# Substitutions in a minibinder against a DUF2384 domain-containing protein

A phenylalanine projects from a helix near the N-terminus of the target, a DUF2384 domain-containing protein from the Telluria group, and offers its ring to a 72-residue helical minibinder. Every structure and binding effect described here comes from computation, not from measurement.

Target sequence: MEPIRESNKRLLAEFAVKERKRIVELAASGQLVELVRMAEQLGVTPQAVLDAEATCRIFSLEGINGKLYPAFYASTRLNRVLLEAVSSRLDRLPGASKWQFFTTPRLSLGGKTPIEALEAGENDLVVAAAAAFMEG

Starting binder: SEEEQEERDLNKVRRLAELMEKFKRNAPSLSSEDIKEYRRLVHELMFSPLAQAVMAPAAEFEAFVEEAAARQ

In silico complex, binder last:
Amino acid sequence: MEPIRESNKRLLAEFAVKERKRIVELAASGQLVELVRMAEQLGVTPQAVLDAEATCRIFSLEGINGKLYPAFYASTRLNRVLLEAVSSRLDRLPGASKWQFFTTPRLSLGGKTPIEALEAGENDLVVAAAAAFMEG
Amino acid sequence: SEEEQEERDLNKVRRLAELMEKFKRNAPSLSSEDIKEYRRLVHELMFSPLAQAVMAPAAEFEAFVEEAAARQ
């Protein structure tokens, strides 16, 4: 029988394997992109992306070879200022939790993800969903 | 201390994994208490530095947990 601390660390490593697979799949589909690609898609310098991240206007996840950024920030179907404002309301969360918010279908949004709801112009509903997500 | 908080977070991950295994084994008969505990742990861990490790596994169970909750 191994100590609880070591068993917990092994369990966390097992979860990390699943997360790595998910991250690789999201990068392969172009849903997560590296810094230089994010900057290209946004039409800004890589430093501007880092500045936006530092001020919680965008976020990143840890990828295999460094940080990855959600490609939806460059979507022509979204108002970027609004997307950044919603992102800022989630500022206390790690990037993985912000990703979960934006990409999970929600009953309060009629089964749409927050990204899909923003594309549909349901801005007040998404702001309310972000507030509810933070409150738990 | 930070070390104490990390240990508490790791214990939450362990409990979450235990509930996930219980859900796999007992899908039709999950208790409302277990569902509430699962949701609380996910919410607490979403603020943790450990969030990235747990959010993908939790997402896999989301539809399953929602269906079980609807039966309650």

That phenylalanine is target F15, and it forms a nonpolar patch with L11 and L12. Binder helices 1 and 3 meet this patch, while helix 2 lies against target L93, S97 and the C-terminus. All substitutions are in the binder. Each mutant is compared with the baseline, the best design up to that point.

## M46→K + A51→G + A53→S

Binder M46 rests on target L93 and F133, and its backbone hydrogen-bonds to S97. In helix 3, A51 touches target P94 and A53 touches target L12. The combination is predicted to impair binding. K46 keeps the methionine's contacts and adds a hydrogen bond to the target F133 backbone, G51 has no steady partner, and S53 shifts to target F15. Binder Q52 loses target E19 and E62, which may contribute, but no single substitution can be blamed.

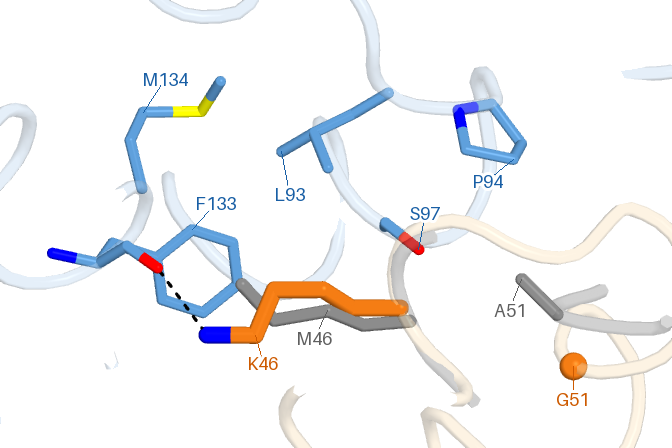
M46→K and A51→G near target L93, P94, S97 and F133, with old side chains in gray, new ones in orange and target residues in blue. These views use one predicted model apiece and draw its polar contacts as dashes; a bond that most other predictions lack is treated as absent in the text.

## A51→M

The methyl group of binder A51 sits against target P94. Methionine here is computed to be strongly unfavorable. No reliable pose emerges, so its contacts are unknown, but a long side chain probably lacks room so close to the target.

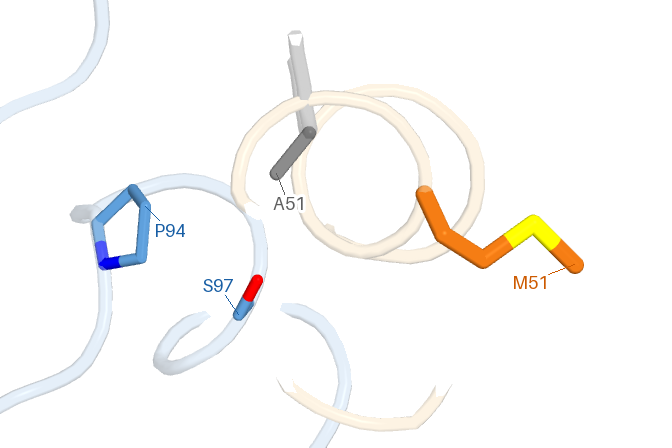
A51→M, overlaid on the baseline pose, beside target P94 and S97.

## A51→I

The same alanine, next to target P94, becomes a branched residue. This mutant is predicted to impair binding. I51 still touches P94, but binder F47, Q52 and M55 lose target M134, E62 and A96, respectively. As with methionine, the likely problem is bulk, which may displace neighboring residues.

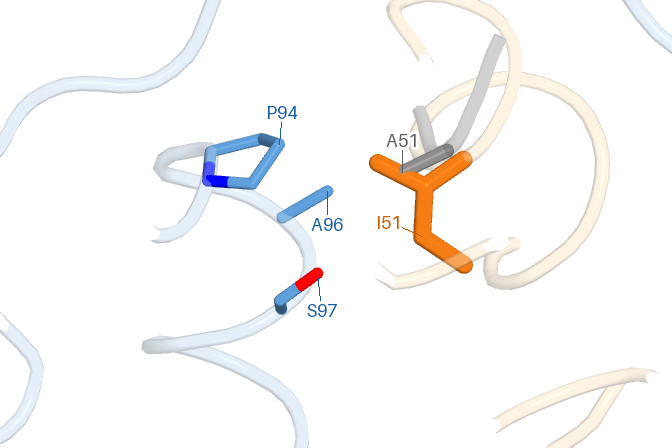
A51→I with target P94, A96 and S97.

## N11→I

In helix 1, binder N11 hydrogen-bonds to target N8. Isoleucine leaves predicted binding essentially unchanged. It cannot form that bond and only grazes N8. Binder V13 gains target L12, while the salt bridge from binder E60 to target K18 disappears. Either these polar contacts add little or the new packing offsets their loss.

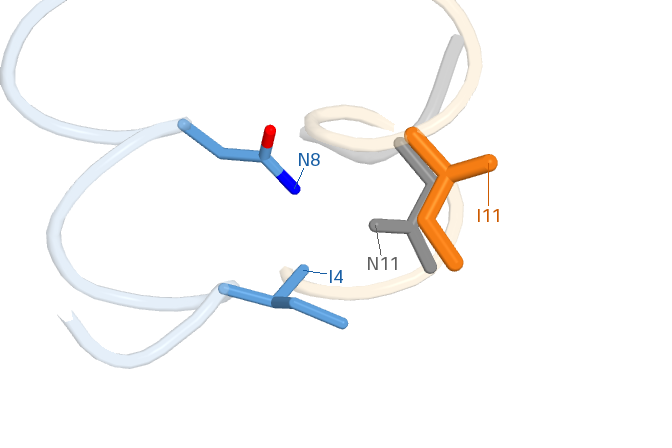
N11→I beside target I4 and N8.

## Q52→M

Binder Q52 lies against target E19, E62 and A96 and hydrogen-bonds to the E62 backbone. The substitution is computed to be unfavorable. M52 retains only E19, and the binder also loses V54's contact with target F15 and E60's salt bridge. Methionine is similar in length to glutamine but lacks its amide, suggesting that hydrogen bonding matters here.

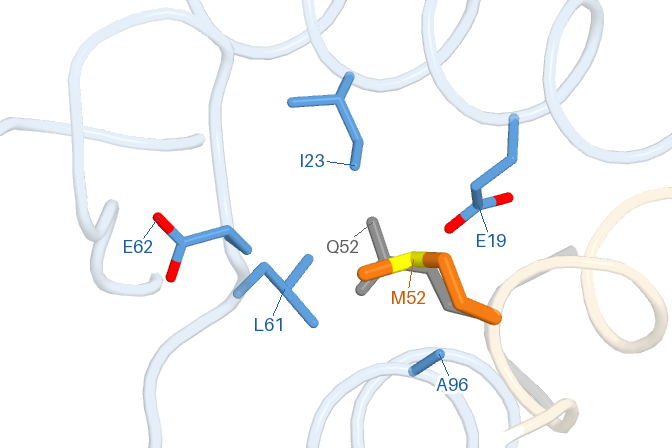
Q52→M among target E19, E62 and A96.

## F47→Y + Q52→R + E62→Q

Binder F47 contacts target L93 and M134, Q52 reaches target E19, E62 and A96, and the binder's own E62 just brushes target T104. Together the substitutions are predicted to impair binding. Y47 keeps L93 but trades packing on M134 for a hydrogen bond to its backbone, and Q62 settles against T104. R52 touches only target E62, with no salt bridge despite the nearby acids. Losing the glutamine's hydrogen bond is one plausible cause, though the effects are not separable.

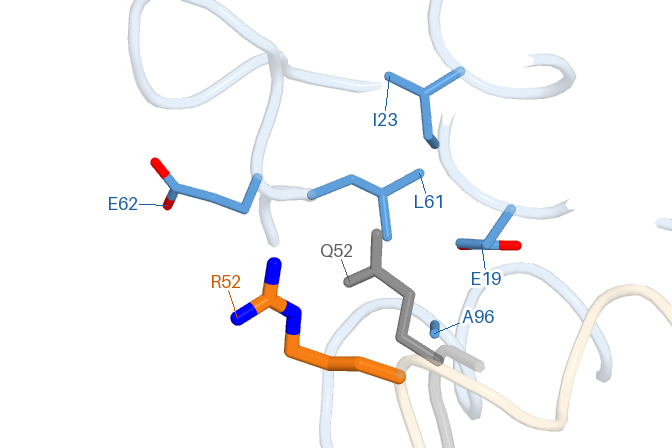
Q52→R with target E19, E62 and A96.

## A17→Y + A56→E + E66→L

Binder A17 touches target L11, A56 touches target R22, and E66 lies at the fringe of target L107. The computed effect is unfavorable. Y17 moves to target F15, E56 hardly reaches R22 despite its opposite charge, and L66 nestles against target P105, R106, L107 and G111. Meanwhile binder Q52 loses target E62, and A53 swaps target L12 for F15. The binder appears to shift, and the added peripheral packing may not repay the disturbance.

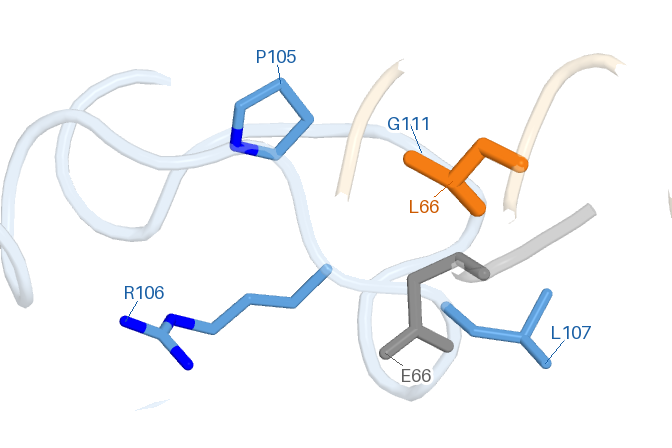
E66→L beside target P105, R106, L107 and G111, with the earlier binder overlaid on the new pose.

## M46→Q

Binder M46 spans target L93 and F133, with its backbone bonded to S97. Glutamine is predicted to impair binding. Q46 preserves the backbone bond and the F133 contact but lets go of L93. Its shorter nonpolar stretch probably covers the leucine less well than the chain of methionine or lysine.

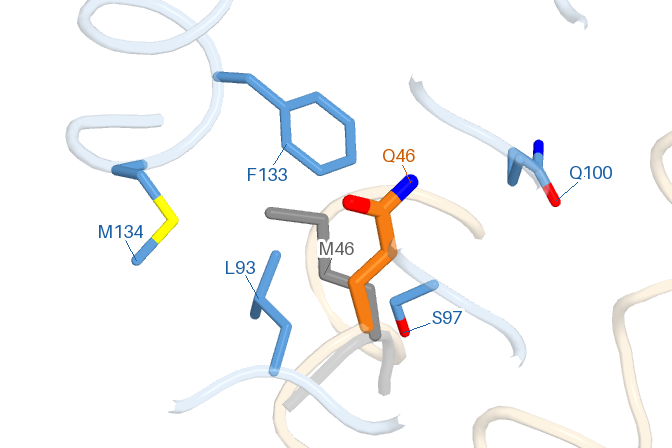
M46→Q among target L93, S97 and F133.

## R14→Y + Q52→M + E66→K

Binder R14 packs against and hydrogen-bonds to target S7 and N8. Q52 bonds to the target E62 backbone, and E66 skims target L107. A large impairment of binding is predicted, and the model cannot place this mutant with confidence. Q52→M is already unfavorable alone, and removing the arginine may weaken a second polar anchor, but the individual shares are unknown.

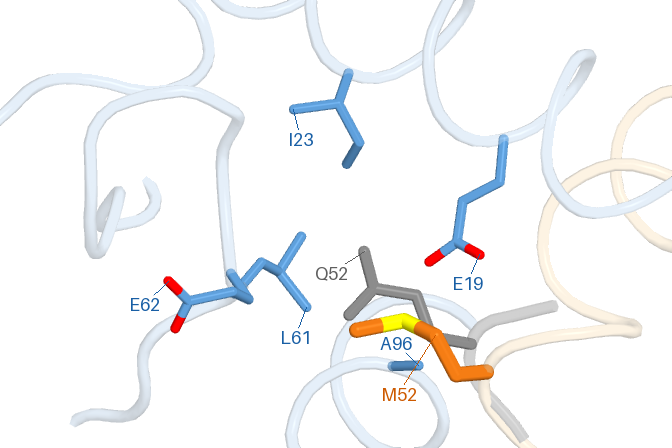
Q52→M near target E19, E62 and A96.

## L10→D + M55→I + E60→Q

Binder L10 lies on target N8 and L12, M55 lies on target A96 and Q100, and E60 pairs with target K18. This set is computed to be highly unfavorable, and no dependable complex results. A charge facing target L12, a branched residue replacing a flexible one, and a lost ion pair could each contribute.

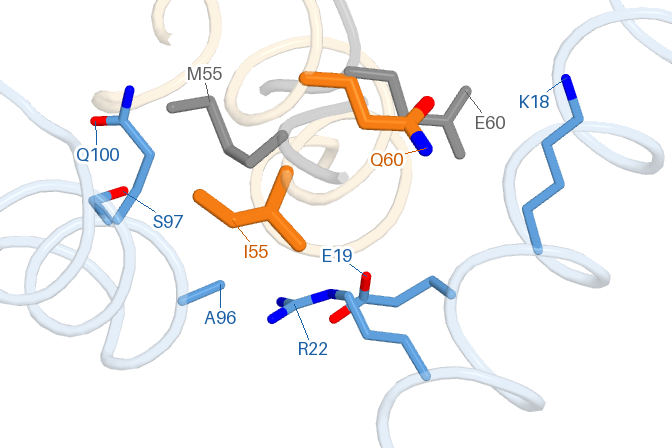
M55→I and E60→Q with target K18, A96 and Q100.

## A56→I

Binder A56 contacts target R22. With isoleucine, predicted binding stays about level. I56 reaches target E19, R22, A96 and W99, but binder A53 loses target L12, V54 loses target F15, and the E60 salt bridge breaks. Gains on one side of helix 3 seem to cancel losses on the other.

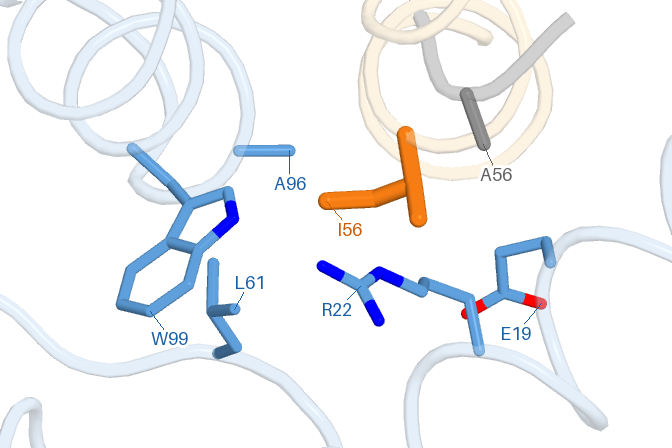
A56→I among target E19, R22, A96 and W99.

## P57→F

Binder P57 rests on target F15. The substitution is computed to be roughly neutral. F57 contacts the same ring and finds no further partner, so its extra surface apparently brings little. In helix 1, binder E6 gains a salt bridge to target R5, while R14 loses its hydrogen bond to target N8.

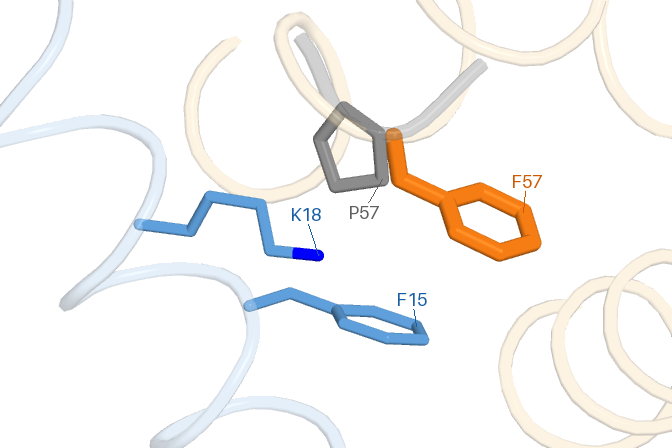
P57→F beside target F15 and K18.

## L50→V

At the start of helix 3, binder L50 leans on target L12. Valine is predicted to improve binding, and this mutant becomes the baseline. V50 keeps the contact, and helix 1 engages more fully: V13 reaches target L12, L10 reaches target K9, and E6 pairs with target R5. The smaller side chain may let the helices seat better around L12, although similar contacts also arise in neutral mutants. The E60 salt bridge is lost and thus appears dispensable.

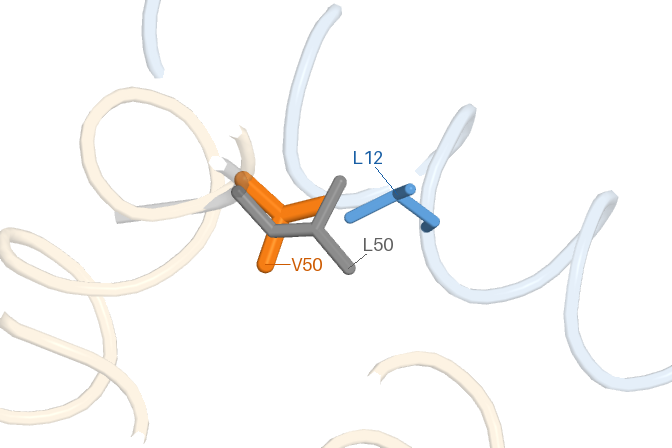
L50→V against target L12.

## L10→F

In the new baseline, binder L10 touches target N8, K9 and L12. Phenylalanine is computed to be unfavorable. F10 has the same partners, but the salt bridge from binder E6 to target R5 disappears, as does Q52's packing on target E62. The rigid ring may fit this helical surface less well than leucine does.

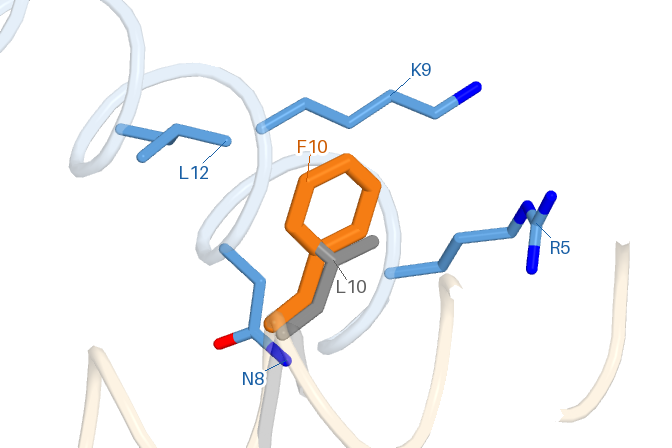
L10→F with target R5, N8, K9 and L12.

## A56→R

Binder A56 now makes only glancing contact with target E19, R22 and Q100. Arginine is predicted to impair binding severely. R56 presses against target E19, R22 and W99, placing its positive charge close to that of R22. Binder V13 and F47 lose target L12 and M134, respectively. Because the bulky but uncharged isoleucine is tolerated in the earlier baseline, repulsion is a likelier cause than size alone.

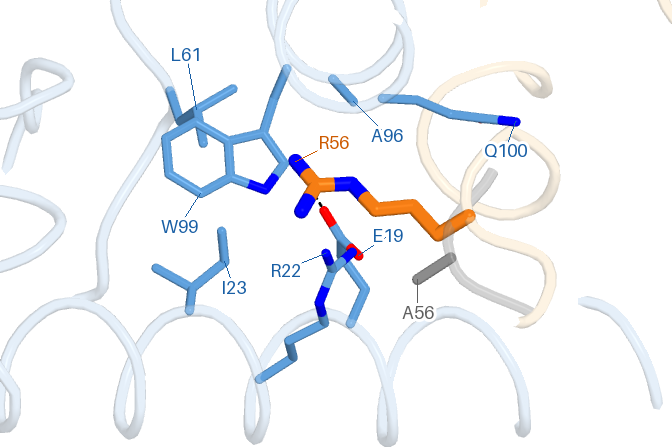
A56→R among target E19, R22 and W99.

## A53→S

Binder A53 sits against target F15 and A16 in this baseline. On its own, serine is computed to be favorable, and it is carried forward with V50. S53 keeps both partners and adds target E19. Next door, binder Q52 now packs against target P94 and hydrogen-bonds to the backbone of A96 and S97, while V50 and A51 ease away from target L12 and P94. The serine forms no evident hydrogen bond to the target, so the gain may come from repositioning Q52.

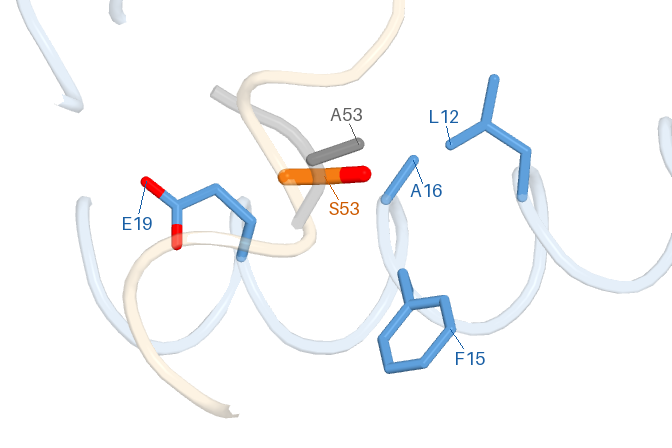
A53→S with target F15, A16 and E19.

## L10→F with S53 present

With V50 and S53 in place, binder L10 contacts only target L12. Here phenylalanine is predicted to impair binding sharply. F10 adds target N8, but binder Q52 abandons P94 and its bonds to A96 and S97, returning to target E19 and E62. The ring probably shifts the binder enough to undo the arrangement that accompanies S53.

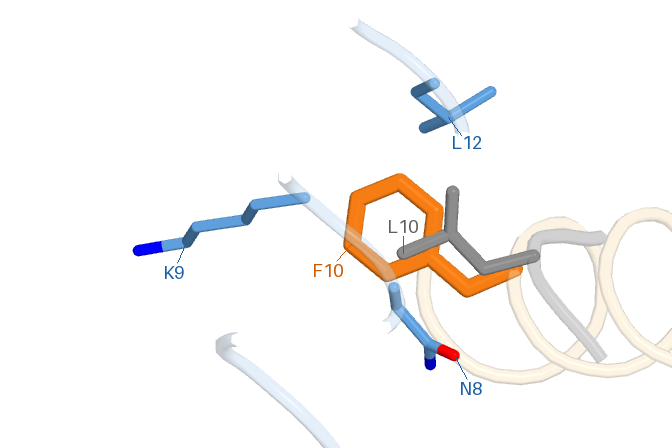
L10→F beside target N8, K9 and L12.

## M46→K + A51→G + A63→Q

Binder M46 still covers target L93 and F133 and bonds to S97 through its backbone. A51 only grazes target L12, and A63 has no steady partner. The combination is predicted to improve binding and becomes the baseline. K46 retains the methionine's contacts and adds a hydrogen bond to the target F133 backbone, while neither G51 nor Q63 holds a stable contact. Binder M20 gains target F15, V50 regains target L12, and E6 loses its salt bridge.

The lysine's bond is a plausible contributor, but no substitution is isolated. K46, G51 and S53 also occur in the unfavorable first mutant, which differs from this one only in lacking V50 and Q63. Their effect therefore seems to depend on context.

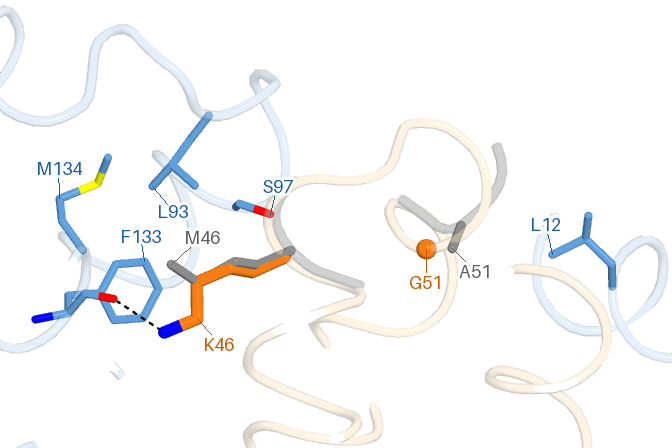
M46→K and A51→G with target L12, L93, S97 and F133.

## The final design

The best design overall carries M46→K + L50→V + A51→G + A53→S + A63→Q. It is predicted to bind far better than the starting design, and its interface is modelled with confidence.

Final binder: SEEEQEERDLNKVRRLAELMEKFKRNAPSLSSEDIKEYRRLVHELKFSPVGQSVMAPAAEFEQFVEEAAARQ

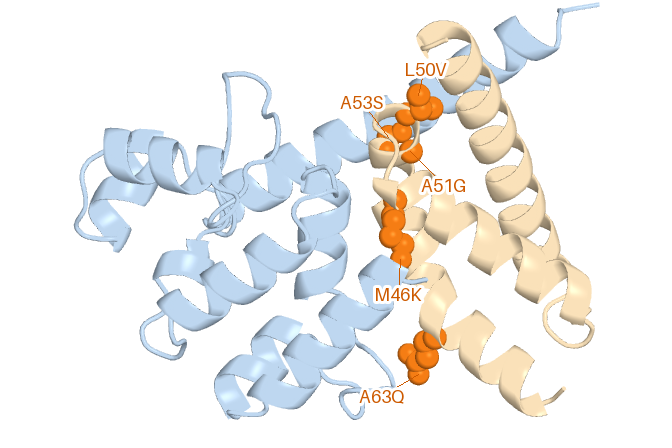
The final complex, with the target in pale blue, the binder in pale orange and side chains that differ from the start as orange spheres.

## What the target wants from a binder

The predictions favor compact nonpolar packing around target L11, L12 and F15, supplied mainly by binder L10, V13, A17, M20, V50, V54 and P57. Valine is preferred to leucine at binder position 50, and leucine to phenylalanine at position 10. Beside target F15, A16 and E19, position 53 suits a small serine, at least with V50 present.

On the other side of the site, the models favor glutamine at binder position 52, where it can hydrogen-bond to target A96 and S97. Position 46 suits a long aliphatic chain, methionine or, in the final context, lysine, that covers target L93 and F133. Binder F47 packs alongside on target L93 and M134, and R14 bonds to target N8, though neither is tested alone. Binder N11 and the E60 salt bridge appear less important.

The computed results argue against bulk at binder position 51, an aromatic ring at 10, loss of the amide at 52, and a positive charge at 56 next to target R22. Larger side chains that merely add contacts bring no predicted gain, probably because they unsettle packing elsewhere.